Reading the interface between a minibinder and a carrier domain

The surface covered by this binder is a mix of short helices and loops, where nonpolar side chains lie among serines and acidic residues. It belongs to a carrier domain-containing protein from Actinomycetes, and the 69-residue minibinder meets it with two helices.

Target sequence: MSADTAELEKLLVEWVERWIEGESDMAIGARTNLSHTGLLDSMAIVGLISYLEEQAGTEFDFATYDPMKGVSIQGLIKHCVG

Starting binder: PSEREKIDEVKLFLADLKRNAEFLRGIIEKRGLDPKDPGLSPENRRITRLHRAHVQFIDAVEEWLKKNN

Predicted structure:
């Protein structure tokens, strides 16, 4: 395993916080449903997934991702490397 | 949230995906970008990769919705 899950969570939280910097004081955690915040559009979500792929060294399989699970950092990491 | 509410949220996300995929497609057409071109600038390569990811995500979400109707 090339990357630690806790480190990936930290990196993705930091990425999201940079994306929303100046727009909200909302606390972002690994379980926050990112699609429900009103702060992140698909450009942000797909960009975050691309960042995760780079950091984990693994391709994200969009075809098998279950959209009913919502979009959270924890869920994305589990799908990508879990 | 109820199952209906979750489905509605998925549909809203799908609409967002389609809107941004169309926006990215417009840039790709205007700039004449070929995703297979090894000479693409980092910016243009990122644009083509973002578009491809949007298309893949749209396909997955639409397939999921089809199975749940």

All structures and binding effects here are computed, and confirming them would take experiments. Each design edits the reference, meaning the best binder so far, and is compared with it. Edited positions always belong to the binder.

Design 1 combines F to L at position 13 with A to D at position 60. Note that the pair is expected to weaken the complex greatly. In the reference, F13 on helix 1 lies against target S42 and I45, and A60 on helix 2 against target A63. The variant has no reliable bound structure. A charge beside alanine may be costly, but neither edit is isolated.

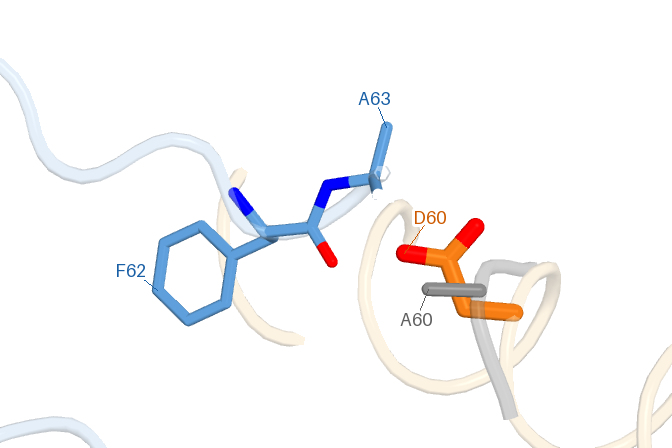
A to D at position 60 near target F62 and A63, with the old side chain gray, the new one orange and target residues blue. In every panel, a dashed line is a polar contact in that particular model; a bond that most other predictions lack is treated as absent in the text.

Design 2 pairs H to F at position 54 with A to Y at position 60. The prediction flags a large affinity loss. H54, on helix 2, hydrogen-bonds to target S42 and touches M43 and V46. Phenylalanine cannot make that bond, and tyrosine may crowd the space near target A63, but no dependable pose is available to check.

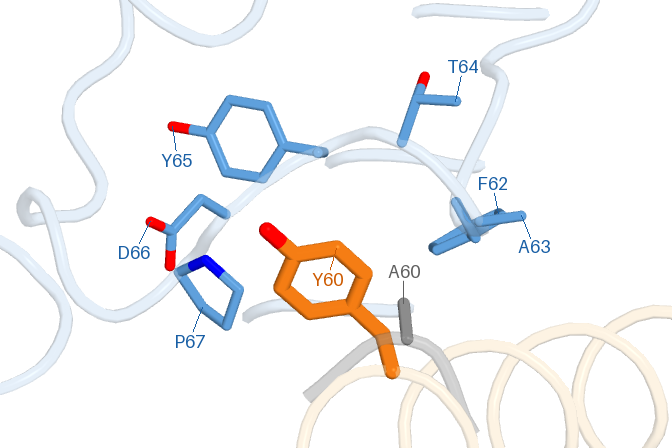
A to Y at position 60, with target F62 through P67.

Design 3, I to F at position 7, leaves predicted binding about unchanged. Isoleucine on helix 1 rests on target M68, while the ring only grazes it, suggesting that close packing matters little here.

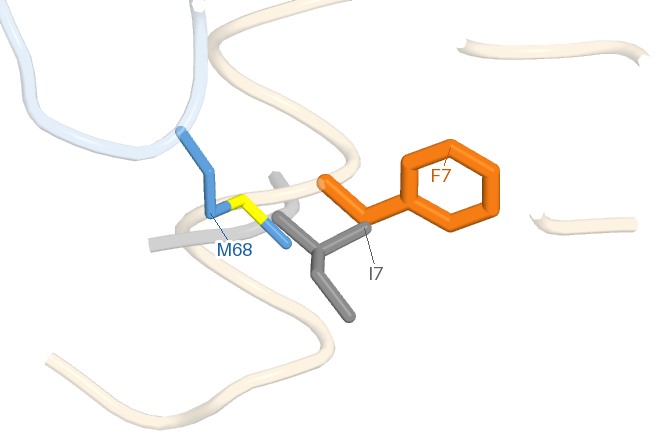
I to F at position 7, beside target M68.

Design 4 applies H to L at position 54 and yields a binder modelled as roughly equivalent to the reference. Leucine retains only the contact with target V46. Binder D16 and L17 gain hydrogen bonds to target S42, perhaps compensating for the one histidine made.

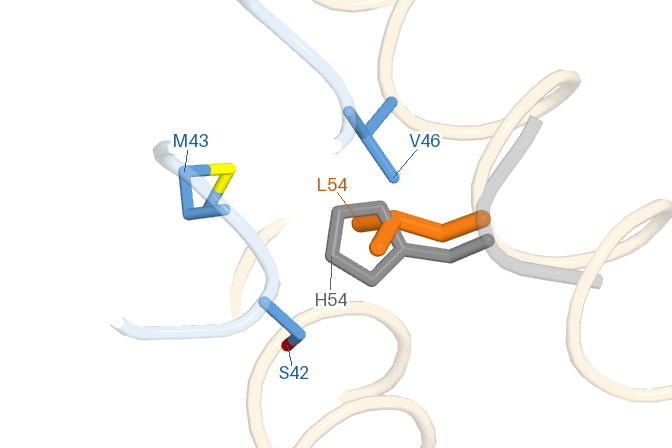
H to L at position 54, with target S42, M43 and V46.

Design 5, with L to D at position 17 and N to E at position 20, is expected to bind more weakly than the reference. On helix 1, D17 trades packing against target S42 for a hydrogen bond, while E20 keeps target M43 but loses asparagine's bonds to D41 and S42. The binder shifts, gaining a salt bridge from its R52 to target E59 as helix 1 lets go of target H36 and P67. Added negative charge near target D41 may be responsible.

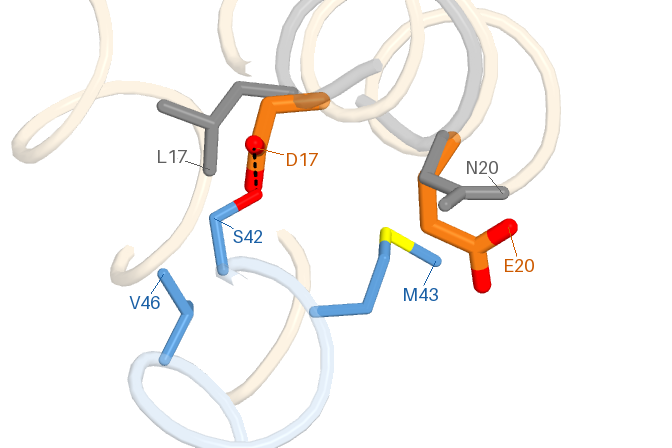
L to D at position 17 and N to E at position 20 near target S42, M43 and V46, with the old binder superimposed on the new pose.

Design 6 is L to Q at position 17. Note that a much weaker complex is expected. Leucine sits against target S42, and with glutamine the binder finds no convincing placement. This spot plausibly suits a nonpolar side chain.

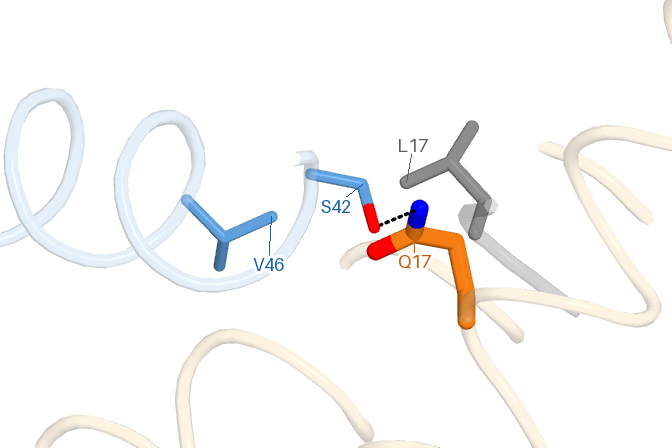
L to Q at position 17, with target S42 and V46.

Design 7, Q to W at position 56, is flagged for a predicted affinity loss. Both side chains reach target F62 from helix 2, so the contacts do not explain the difference.

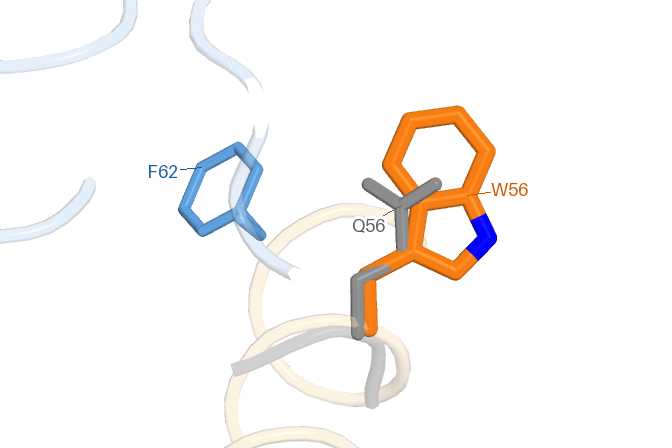
Q to W at position 56, beside target F62.

Design 8, A to P at position 53 with F to D at position 57, sharply weakens predicted binding. Both original residues meet target F62, and F57 also meets target Y65. No trustworthy pose remains. Proline may distort helix 2, and aspartate would put charge against aromatic rings, so either could contribute.

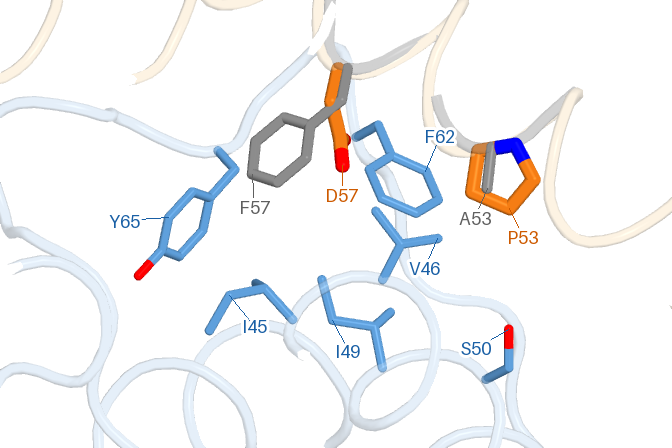
A to P at position 53 and F to D at position 57, laid onto the earlier pose near target V46, I49, F62 and Y65.

Design 9 applies F to Y at position 13 and N to I at position 20, yielding a far looser binder by computation. Its placement is uncertain. Tyrosine adds a hydroxyl near target I45, and isoleucine cannot hydrogen-bond to target D41 and S42, but their effects cannot be separated.

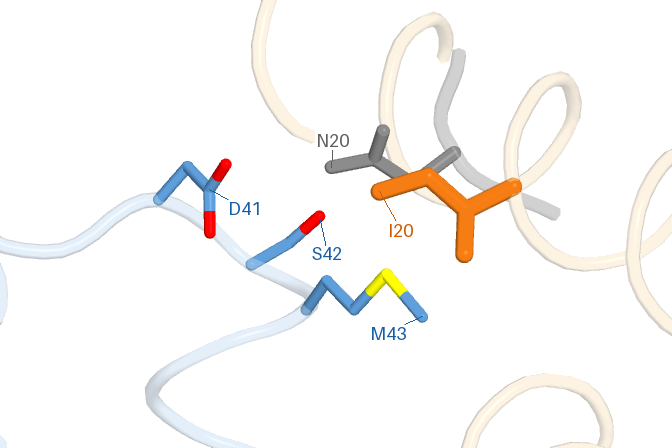
N to I at position 20, with target D41, S42 and M43.

Design 10, with E to R at position 3 and A to K at position 53, is expected to bind far more strongly than the reference. Position 3 only brushes target M68 before and after. K53 keeps alanine's contact with target F62, reaches target S50 and forms a salt bridge with target E53, while binder A60 moves from target A63 to F62. The charge pairing is a plausible cause, though neither edit is tested alone. Both carry forward in the new reference.

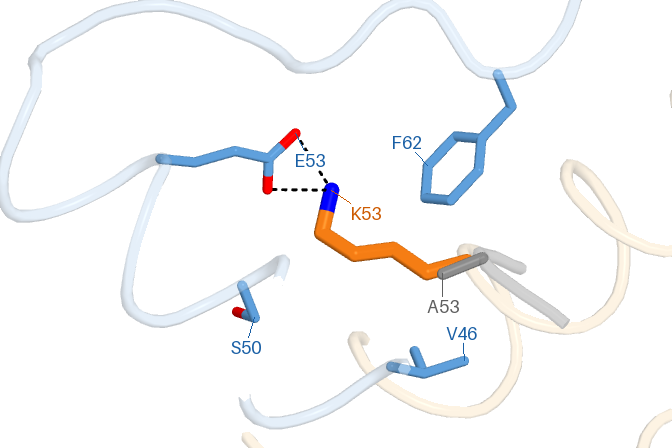
A to K at position 53, with target V46, S50, E53 and F62.

Design 11 is L to F at position 50. Note that the complex is expected to weaken substantially. Leucine on helix 2 covers target V46, whereas the ring lies against target M43 and G47. It may fit this surface poorly, despite a new hydrogen bond from binder K53 to target S50.

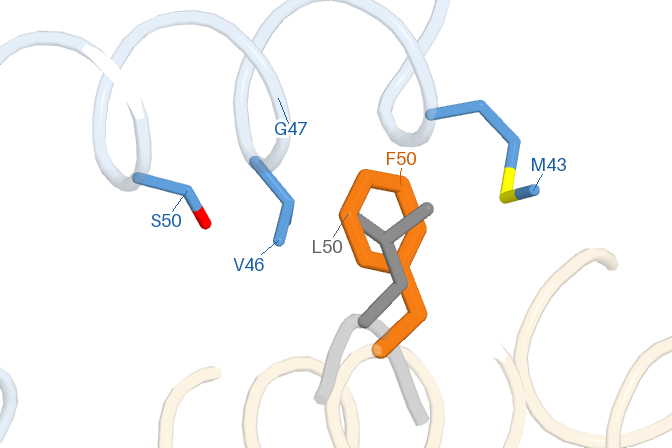
L to F at position 50, with target M43, V46, G47 and S50.

For design 12, N to Y at position 20, the prediction flags a large affinity loss. Tyrosine still bonds to target D41 and touches M43, but both it and binder H54 lack the former hydrogen bonds to target S42. Although binder D16 gains one, the bulky ring seems to upset this polar network.

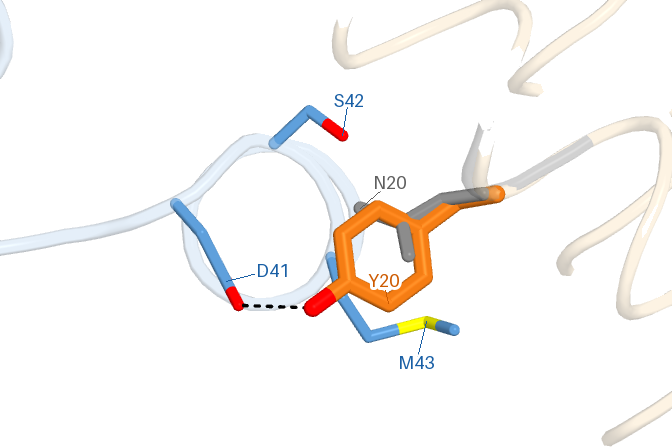
N to Y at position 20, with target D41, S42 and M43.

Design 13, L to T at position 17, weakens modelled binding. Threonine still touches target S42, but packing is lost between binder D16 and that serine, and between binder F57 and target Y65. As with glutamine, a more polar residue appears a poor substitute for leucine.

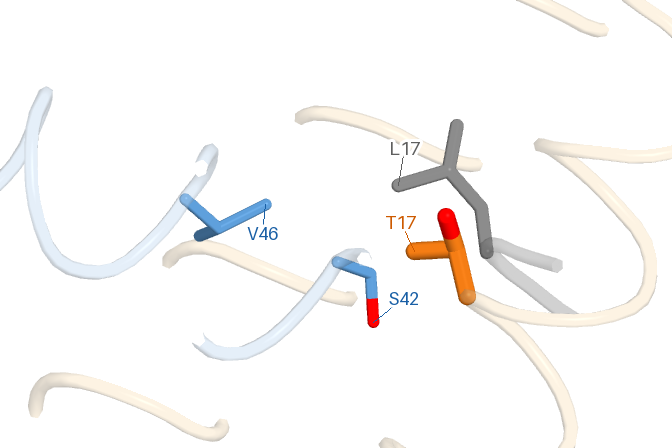
L to T at position 17, with target S42 and V46.

Design 14 applies D to V at position 16 and is predicted to yield a looser binder. Aspartate on helix 1 sits near the like charge of target D41 but hydrogen-bonds to the backbone of target S42. Valine hardly reaches either, suggesting that the bond outweighs the repulsion.

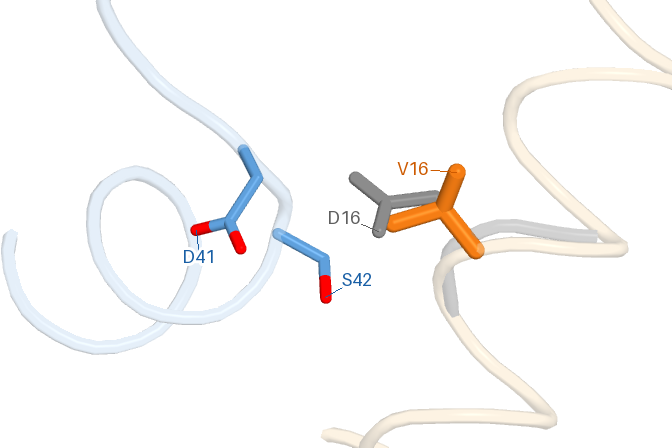
D to V at position 16, with target D41 and S42.

Design 15, F to T at position 13, is expected to bind on par with the reference. Threonine gives up the ring's contacts with target S42 and I45 and makes no lasting replacement. Those contacts appear dispensable in this background.

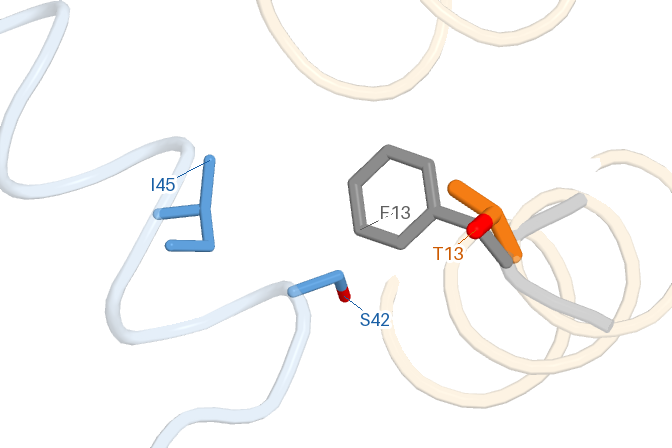
F to T at position 13, with target S42 and I45.

Design 16 combines F to R at position 13 with D to Y at position 16. Note that a far weaker complex is expected. Both new side chains merely skim the target, and target S42 loses its hydrogen bonds with binder positions 16 and 54. That loss may explain the result, though arginine's share is unknown.

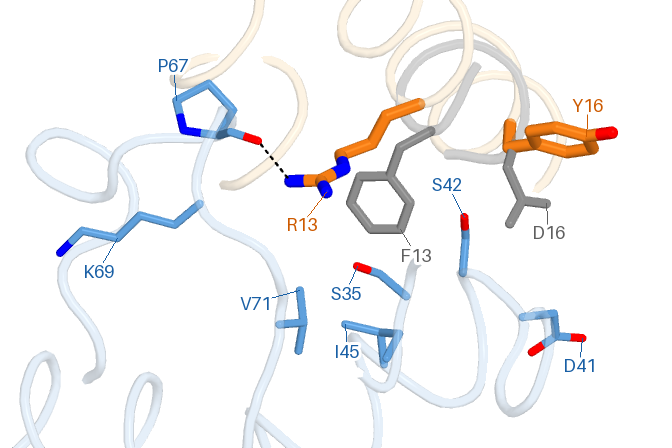
F to R at position 13 and D to Y at position 16, with target residues including D41, S42, I45 and P67.

Design 17, E to Y at position 9, is flagged as making little difference to predicted affinity. This helix 1 position loses its hydrogen bond to target H36 but stays against the histidine ring, which may be enough.

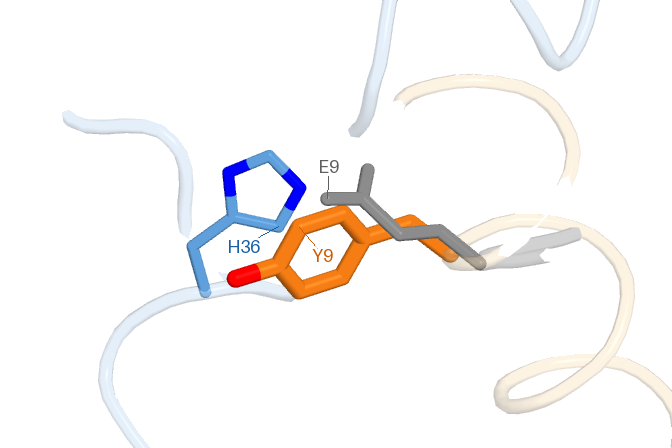
E to Y at position 9, beside target H36.

Design 18, F to W at position 57, strengthens predicted binding. Phenylalanine touches target F62 and Y65. Tryptophan leaves Y65, keeps F62 and extends to target I45, V46, I49 and V71, so its larger ring probably fills this hydrophobic patch more completely. The edit is kept.

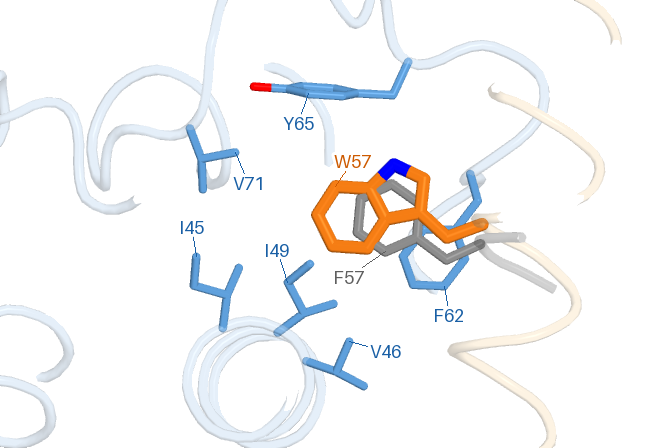
F to W at position 57, with target I45, V46, I49, F62, Y65 and V71.

Design 18 is the best overall, carrying E to R at position 3, A to K at position 53 and F to W at position 57. Its interface is modelled with confidence, and its predicted binding is far better than that of the starting binder.

Final binder: PSRREKIDEVKLFLADLKRNAEFLRGIIEKRGLDPKDPGLSPENRRITRLHRKHVQWIDAVEEWLKKNN

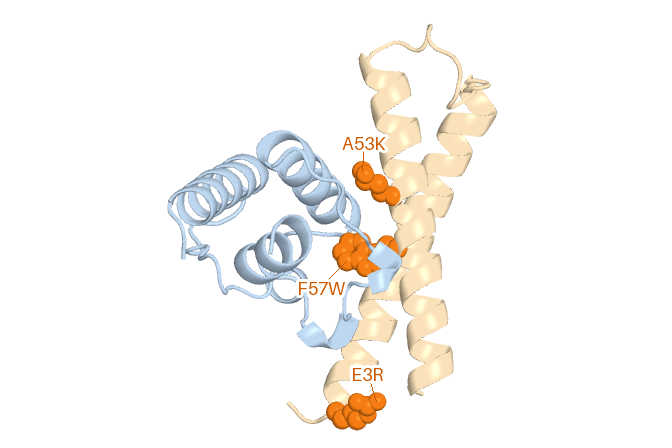
The final complex, with the target pale blue, the binder pale orange and side chains that differ from the start as orange spheres.

On helix 2, the predictions favor tryptophan at position 57 against the target's hydrophobic patch, leucine at 50 over target V46, and lysine at 53 near target E53, the last tested only alongside arginine at 3. On helix 1, they favor leucine at 17, with compact hydrogen-bonding residues, aspartate at 16 and asparagine at 20, around target S42. Positions 7, 9, 13 and 54 each tolerate the single substitution tried. The predictions argue against polar residues at 17, large rings at 20, 50 and 56, and, less certainly because those edits come in pairs, proline at 53, aspartate at 57, and charge or bulk at 60.